# Fitting a nanobody to a DUF86 protein

The target is a DUF86 domain-containing protein from Rufibacter. The site addressed here is a largely helical surface, together with the loops that border it.

Target sequence: MRNKQGDVQRLQHIADAISDIEAFTKGVTFDSFSSNRMMVLACVKCFEIIGEAAGHLSEETKAEYTSIDWRNVKAFRNLMVHEYFKVSDRLVWQIIESNLPDLKRVVAKAIAALNTNLD

Starting nanobody (VHH): QVQLQESGGGLVQTGGSLRLSCKASGRSISDLLVAWSRQAPGKQREFVASILGSDGSAYYSGSVKGRFTVSRDNAKETVYLQMNDLKPEDSAVYYCAALPIEGFFVSGGGGIYWGRGTQVTVSS

The predicted pose of the binder on its target:
């Protein structure tokens, strides 16, 4: 058996982190986001969780959900934690706006499919 | 789907200046994070500077801060690295790299693209 039980939990960690980002940024403008250091750091932590979980997904799961580039999901976490990215509040915001919805949709689909296939 | 072409390298004396260019094609630089890195012989590639194409915000490594300036010209789809007060330790192959922001998590939205590099040699 591939580690499908572990993948459901990893995908659930991703889904929960996405939900947290959405809750943190609901109704927030970029100006409010960039001036709220605690909110920025909370979102960065959520992307760390997302990237770590994505990096631990089985190759089987990654091969089934090829509309997401799981390598880039993990790579974004590495960009976020590097000290070079202090100017990246705009980048974090742009990723939330332009990338998070697609990831959310695919993760939800994957969780549903894996739960259906577990005994 | 993004192609990057560096130019402007060459031989320069200590204390001199050079301006590197990174011309992007295939995607507007307004949708890119563009970074400069460098690699000297026998050393690992290291970060130099980056610029976000959407708003021009820039970040510099400590070793080049105050001497180098990164800038963009969106009409020419070009990012520049102005290098002033050059030192022998700045000698390296300089690479530009680009990360498309829209669709980065989505397959087919791209990855990190690298140029071929341009040699900078700073003579004593």
């Amino acid at each position: 058996m591939r580690n499908k039980q572990g993948d459901v939990q990893r995908l659930q960690h991703i889904a929960d982190a996405i939900s947290d980002i959405e809750a943190f940024t609901k109704g927030v403008t970029f100006d409010s986001f960039s001036s709220n250091r605690m909110m920025v750091l909370a979102c960065v932590k959520c992307f760390e969780i997302i990237g770590e979980a994505a990096g631990h997904l089985s190759e089987e799961t990654k091969a089934e959900y090829t509309s997401i580039d799981w390598r880039n999901v993990k790579a974004f976490r590495n960009l976020m934690v590097h000290e070079y990215f202090k100017v990246s509040d705009r980048l974090v915001w742009q990723i939330i706006e332009s990338n998070l919805p697609d990831l959310k949709r695919v993760v939800a689909k994957a969780i549903a499919a894996l739960n259906t296939n577990l005994d | 789907q993004v192609q990057l072409q560096e130019s402007g390298g060459g031989l320069v004396q200590t204390g001199g200046s050079l301006r590197l260019s990174c011309k992007a094609s295939g995607r507007s630089i307004s949708d890119l994070l563009v970074a400069w890195s460098r690699q000297a012989p026998g050393k690992q590639r290291e970060f130099v500077a980056s610029i976000l194409g959407s708003d021009g915000s820039a970040y510099y490594s400590g070793s080049v801060k105050g001497r180098f300036t990164v800038s963009r010209d969106n009409a020419k789809e070009t990012v520049y690295l102005q290098m002033n007060d050059l030192k022998p330790e700045d000698s390296a192959v300089y690479y530009c790299a680009a990360l498309p922001i829209e669709g980065f998590f989505v397959s087919g939205g791209g990855g990190i693209y690298w140029g071929r590099g341009t040699q900078v040699t700073v003579s004593s």

Residues are numbered sequentially along each chain, with no antibody numbering scheme. None of these binders has been made or assayed, and all structures and outcomes are predictions.

At the start, the binder's CDR3 loop lies across the target helices carrying Asn72 and Asn99, while CDR1 meets target Leu91 and CDR2 meets target Arg90 and Gln94. Each trial makes replacements in the best binder so far, called the reference, and is compared with it.

## CDR3 against the helices

Trial 1 makes A58F+E102H, and predicted affinity is about unchanged. Binder position 58 makes no lasting contact as either alanine or phenylalanine. His102 rests against target Ser98, which Glu102 only grazes, and the binder's Phe47 picks up target Glu83. These additions bring no evident benefit, and neither replacement is kept.

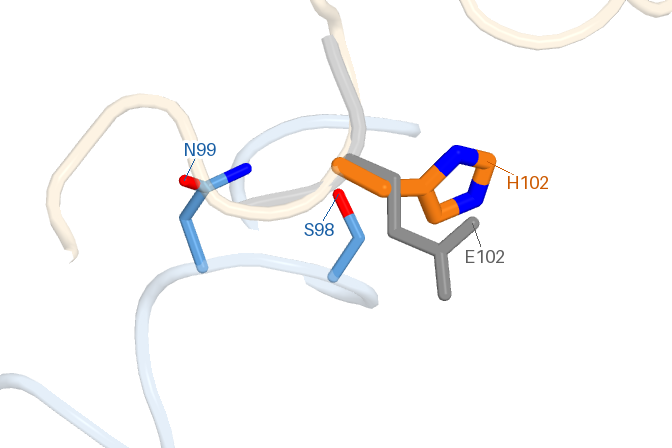
E102H beside target Ser98 and Asn99, with the old side chain in gray, the new one in orange and target residues in blue. Dashes in these pictures mark polar contacts in a single prediction; some don't hold up in repeat predictions, and the text doesn't count them.

Trial 2, E102D alone, scores level with the reference. The shorter side chain keeps its negative charge and only brushes target Ser98 and Asn99. So loose a contact probably contributes little at either length, and Glu102 stays.

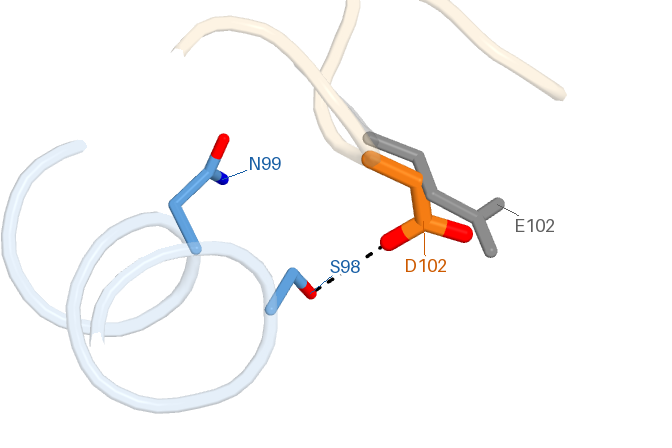
E102D with target Ser98 and Asn99.

With F104D+S107D in trial 3, predicted affinity falls sharply. In the reference, binder Phe104 lies against target Asn72 and Phe76, while binder Ser107 hydrogen-bonds to the target backbone from Thr66 to Ile68. The variant cannot be placed reliably, so its contacts are unknown. Burying a charge is costly, and either aspartate could be responsible.

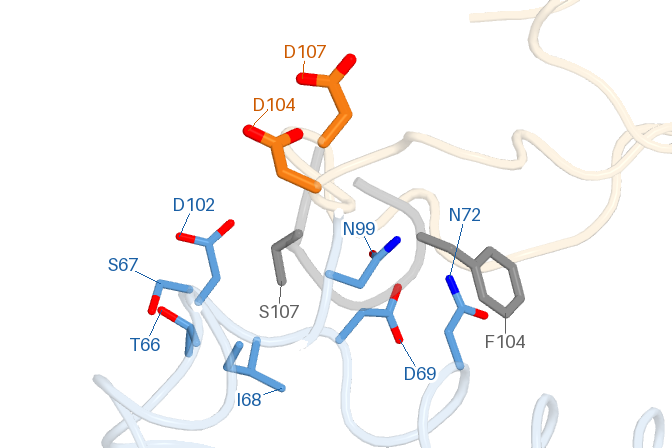
F104D+S107D laid onto the reference pose, with target Thr66 to Asp69, Asn72, Asn99 and Asp102.

Trial 4 combines E102D+G111P and leaves predicted affinity much where it was. Binder Asp102 still skims target Ser98, and Pro111, like the glycine it replaces, hardly reaches target Asn72. The loop seems to tolerate a stiffer residue here, but the starting design remains the reference.

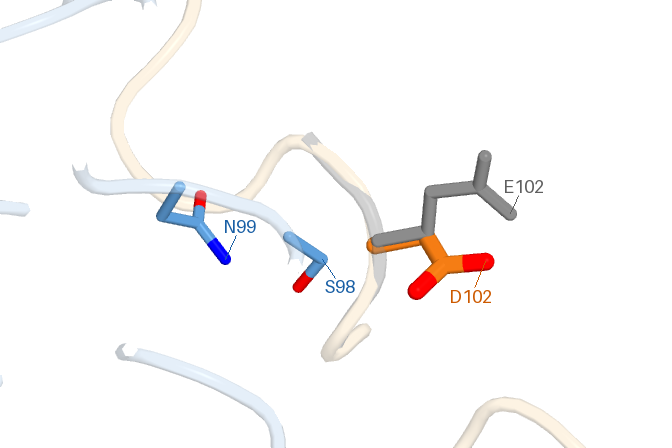
The E102D replacement near target Ser98 and Asn99.

In trial 5, F104D+F105L scores far below the reference. The binder's Phe105 normally sits among target Phe47, Val73, Phe76, Ile95 and Leu103, with its backbone hydrogen-bonded to target Asp69 and Asn99. No dependable arrangement emerges for the variant. Leucine may underfill this hydrophobic pocket, but F104D also appears in trial 3 and might account for the loss by itself.

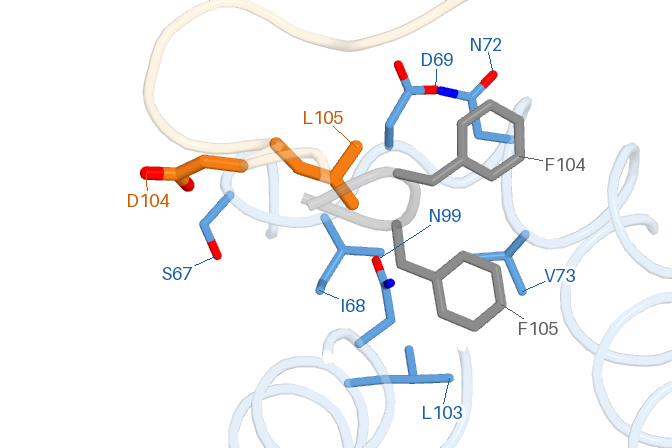
F104D+F105L laid onto the reference pose, with target residues including Asp69, Asn72, Val73, Asn99 and Leu103.

Trial 6, S54G+F104I, is predicted to destabilize the complex. Gly54 gives up the serine's hydrogen bond to target Gln94. Ile104 keeps the backbone bonds to target Asn72 and Asn99, but its side chain leaves target Asn72 and Phe76 for Ile95 and Asn99. Binder Glu102 settles against target Ser98, while binder Phe105 loses its backbone bond to target Asn99. Either the missing bonds or the shifted packing could explain the decline.

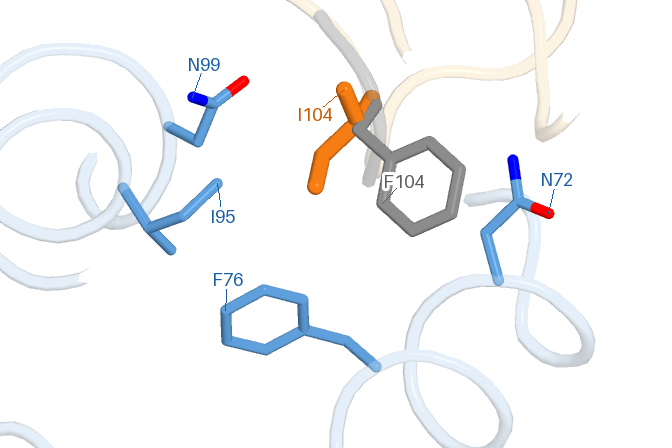
F104I among target Asn72, Phe76, Ile95 and Asn99.

## The patch around target Leu79

Trial 7 makes L99M, and predicted affinity rises. Binder Leu99 only grazes target Leu79, whereas Met99 lies against the ring of target Phe76. Methionine is longer, unbranched and flexible, which probably lets it reach nonpolar surface that leucine misses. Binder Ile112 also gains contact with target Phe85, although binder Ser107 loses its bond to the backbone of target Ile68. This variant becomes the reference.

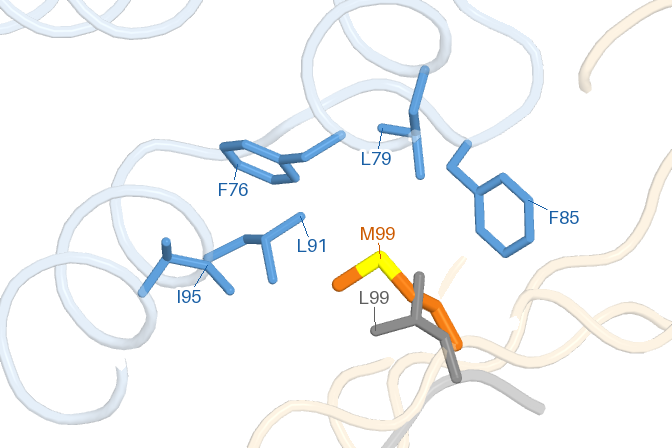
L99M with target Phe76, Leu79, Phe85, Leu91 and Ile95.

## CDR2 and the second half of CDR3

Predicted affinity is far lower with S54E+G110I in trial 8. Glu54 hydrogen-bonds to target Gln94 just as serine does, but Ile110 loses the backbone bond that Gly110 makes to target Asn72. Glycine can adopt backbone shapes that are difficult for isoleucine, so a distorted loop is plausible, though the new charge at binder position 54 may also matter.

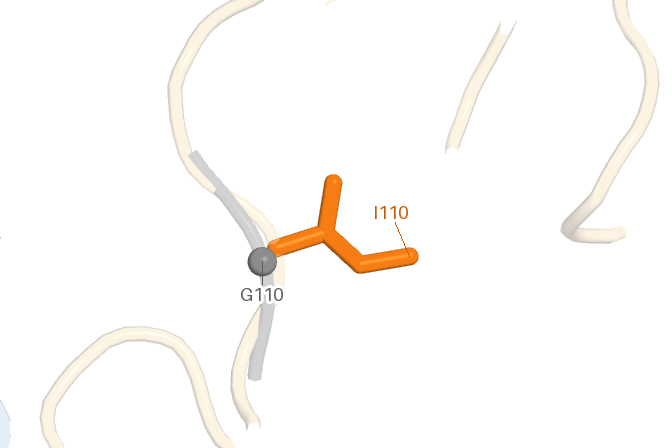
G110I, with no target residue near enough to be drawn.

Trial 9, F105E+G111S, is predicted to destabilize the complex severely. The variant has no trustworthy placement on the target. Binder Gly111 is only marginally in touch with target Asn72, whereas binder Phe105 fills the hydrophobic pocket. Trading that ring for a charged group is the likelier cause, although the pair does not isolate it.

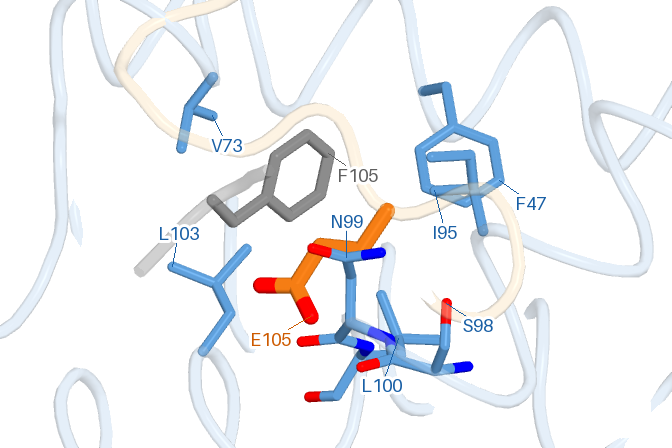
F105E laid onto the reference pose, with target residues including Phe47, Val73, Ile95 and Leu103.

In trial 10, S50R+I112L scores below the reference. Arg50 hydrogen-bonds to the backbone of target Lys86, a residue the serine scarcely reaches, and binder Ser107 regains its bond to target Ile68. However, Leu112 contacts target Leu79 instead of Phe85, and the binder's Phe47 also leaves target Phe85. The new hydrogen bonds may not repay the lost cover on that aromatic ring.

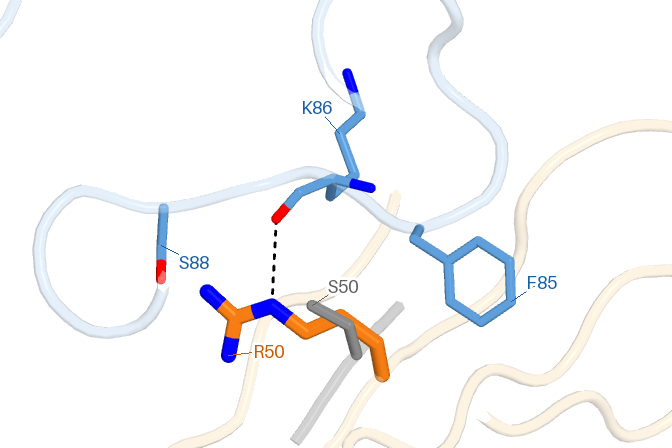
S50R beside target Phe85, Lys86 and Ser88.

## Target Leu91 and its surroundings

Trial 11 makes L33F+I101V, and predicted affinity is higher. Phe33 keeps the leucine's contacts with target Phe85 and Leu91 and adds target Ser88. Val101 retains target Leu91 and the backbone bond to target Asn99 but lets go of target Gln94.

The neighbors adjust too. Binder Ser57, Met99 and Ile112 gain contact with target Arg90, Leu91 and Leu79, respectively, while binder Phe47 and Ile112 leave target Phe85 and binder Ser54 loses its bond to target Gln94. A larger and a smaller side chain may share the space around target Leu91 more comfortably, but neither can be credited alone. Both are carried forward.

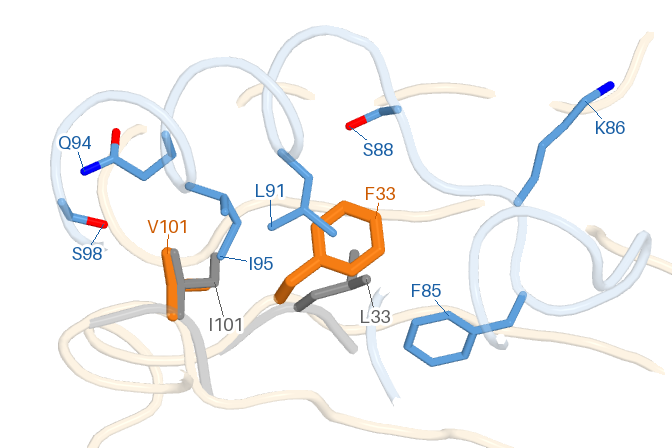
L33F+I101V with target residues including Phe85, Ser88, Leu91 and Gln94.

With F104N alone in trial 12, predicted affinity falls steeply. Binder Phe104 lies against target Asn72 and bonds through its backbone to target Asn72 and Asn99. The variant docks differently, leaving Asn104 in faint contact with target Met38 and Leu41. Asparagine could in principle make the same backbone bonds, which suggests that the ring helps hold the loop in position.

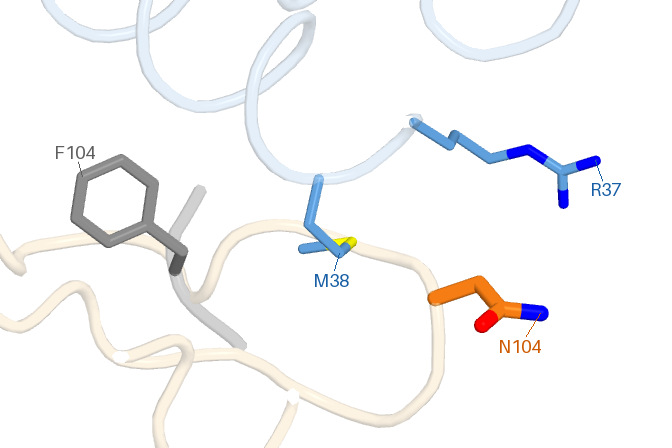
F104N near target Arg37 and Met38, with the reference binder laid onto the new pose.

Trial 13, V101I+G109F, scores below the reference. Ile101 recovers contact with target Gln94, while Phe109 makes no lasting contact where glycine brushes target Asn72. Binder Ser107 gains bonds to the backbone of target Ile68 and Asp69, and binder Ser57 leaves target Arg90. These contacts do not clearly explain the loss, though a bulky ring without a partner may disturb the glycine-rich stretch.

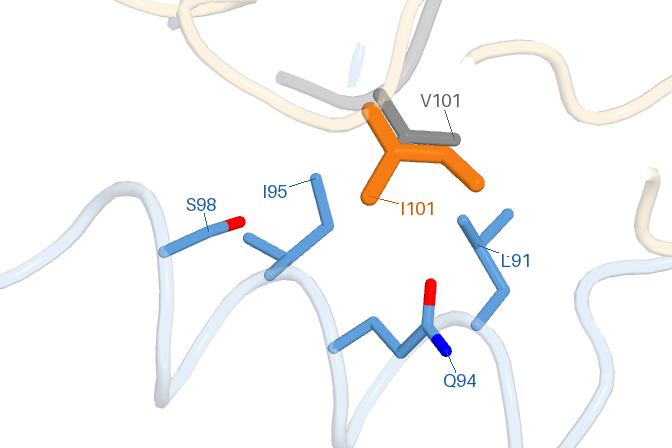
V101I with target Leu91, Gln94, Ile95 and Ser98.

In trial 14, F33L+M99I makes predicted affinity much lower. Leu33 keeps target Leu91 but loses target Phe85 and Ser88. Binder Met99 by now touches target Phe76, Leu79, Phe85 and Leu91, whereas the shorter, branched Ile99 merely grazes Leu79 and Leu91. Contacts with target Tyr84 and Arg90 also thin out, and gains at target Ile95 and Ile68 do not appear to compensate. Both replacements remove packing from the same patch, so both may contribute.

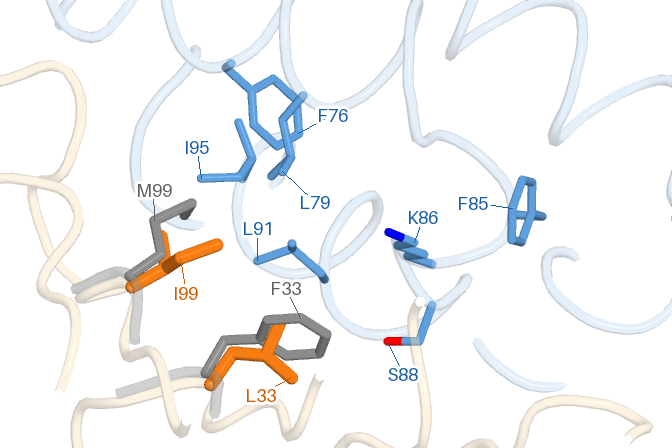
F33L+M99I with target residues including Phe76, Leu79, Phe85, Ser88 and Leu91.

Trial 15, M99W alone, scores far below the reference. Trp99 touches target Leu79 and Leu91 but loses the methionine's contacts with target Phe76 and Phe85. Binder Phe33 and Ala35 also part from target Phe85, and binder Arg45 from target Tyr84, although binder Ser54 and Ser107 regain hydrogen bonds. The rigid double ring probably pushes its neighbors away. Taken with leucine and isoleucine, it suggests that shape matters more here than hydrophobic bulk.

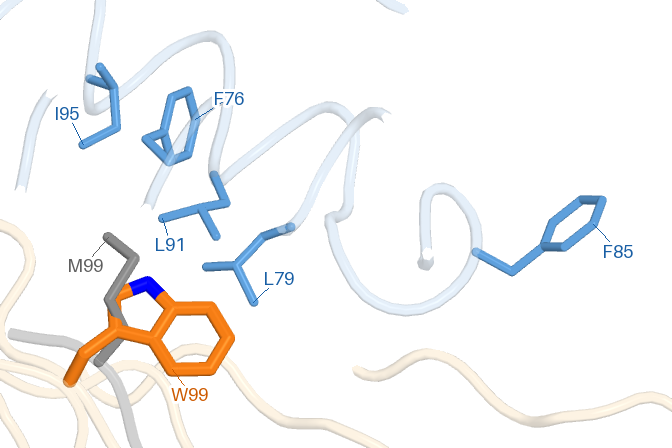
M99W with target Phe76, Leu79, Phe85, Leu91 and Ile95.

## The helical surface around target Asn99

Trial 16, E102D+V106F, is predicted to stabilize the complex. Binder Val106 touches only target Asp102, while Phe106 also reaches target Ile68, Asn99 and Leu103, extending the nonpolar contact beside binder Phe105. The binder's new Asp102 hydrogen-bonds to target Gln94 and Ser98, which the glutamate only brushes. Binder Ser54 regains its bond to target Gln94, and binder Val101 meets target Ile95.

The neutral result for E102D in trial 2 points toward V106F as the main contributor. That trial uses a different reference, however, and the aspartate's new bonds may help here. Both replacements are kept.

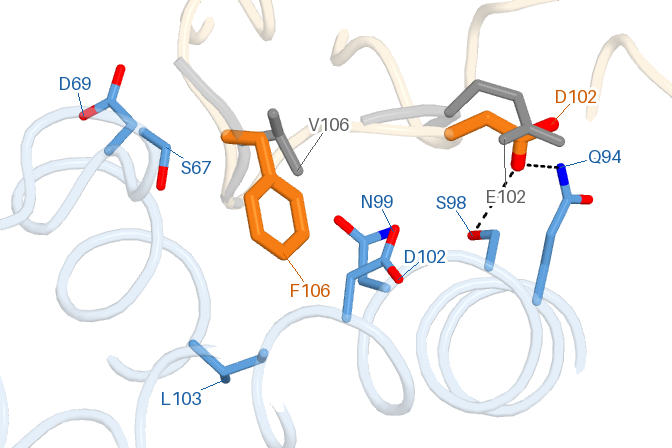
E102D+V106F with target residues including Gln94, Ser98, Asn99, Asp102 and Leu103.

## The whole interface

The best design carries L33F+L99M+I101V+E102D+V106F. Its predicted affinity is far higher than that of the starting nanobody, and its interface is modelled with confidence.

Final sequence: QVQLQESGGGLVQTGGSLRLSCKASGRSISDLFVAWSRQAPGKQREFVASILGSDGSAYYSGSVKGRFTVSRDNAKETVYLQMNDLKPEDSAVYYCAAMPVDGFFFSGGGGIYWGRGTQVTVSS

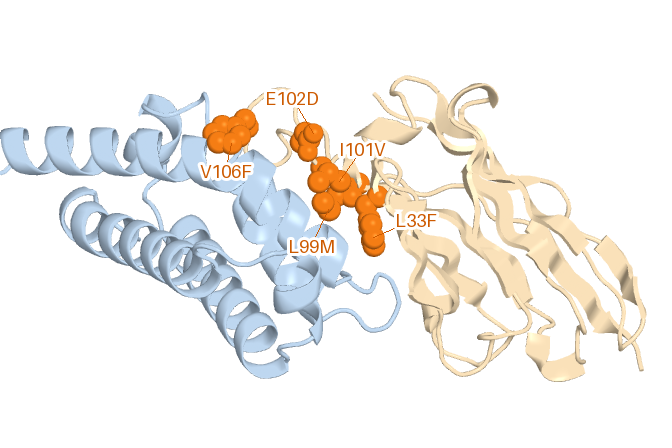
The final complex, with the target in pale blue, the binder in pale orange and side chains that differ from the start as orange spheres.

The predictions favor an aromatic run in the binder's CDR3: Phe104 against target Asn72, Phe105 in the pocket lined by target Phe47, Val73, Phe76, Ile95 and Leu103, and Phe106 reaching toward target Ile68. Hydrogen bonds surround this core, including those from the backbone of binder Ser107 to target Ser67 and of binder Gly110 to target Asn72.

On the patch formed by target Phe76, Phe85 and Leu91, they favor a flexible methionine at binder position 99, supported by the pairing of binder Phe33 and Val101. Binder framework residues Arg45, Phe47 and Trp114 cover target Tyr84, and binder Asp55 forms a salt bridge with target Arg90, though no trial varies these positions. Binder position 102 accepts several polar side chains.

The designs they disfavor put charged or small polar residues at binder positions 104 and 105, bulky residues in place of Gly109 or Gly110, or branched or oversized residues at position 99. Several of these warnings rest on paired replacements, and the firmest concern positions 99 and 104. Overall, the predictions favor close-fitting nonpolar side chains, and they do not reward extra hydrogen bonds that come at the expense of that fit.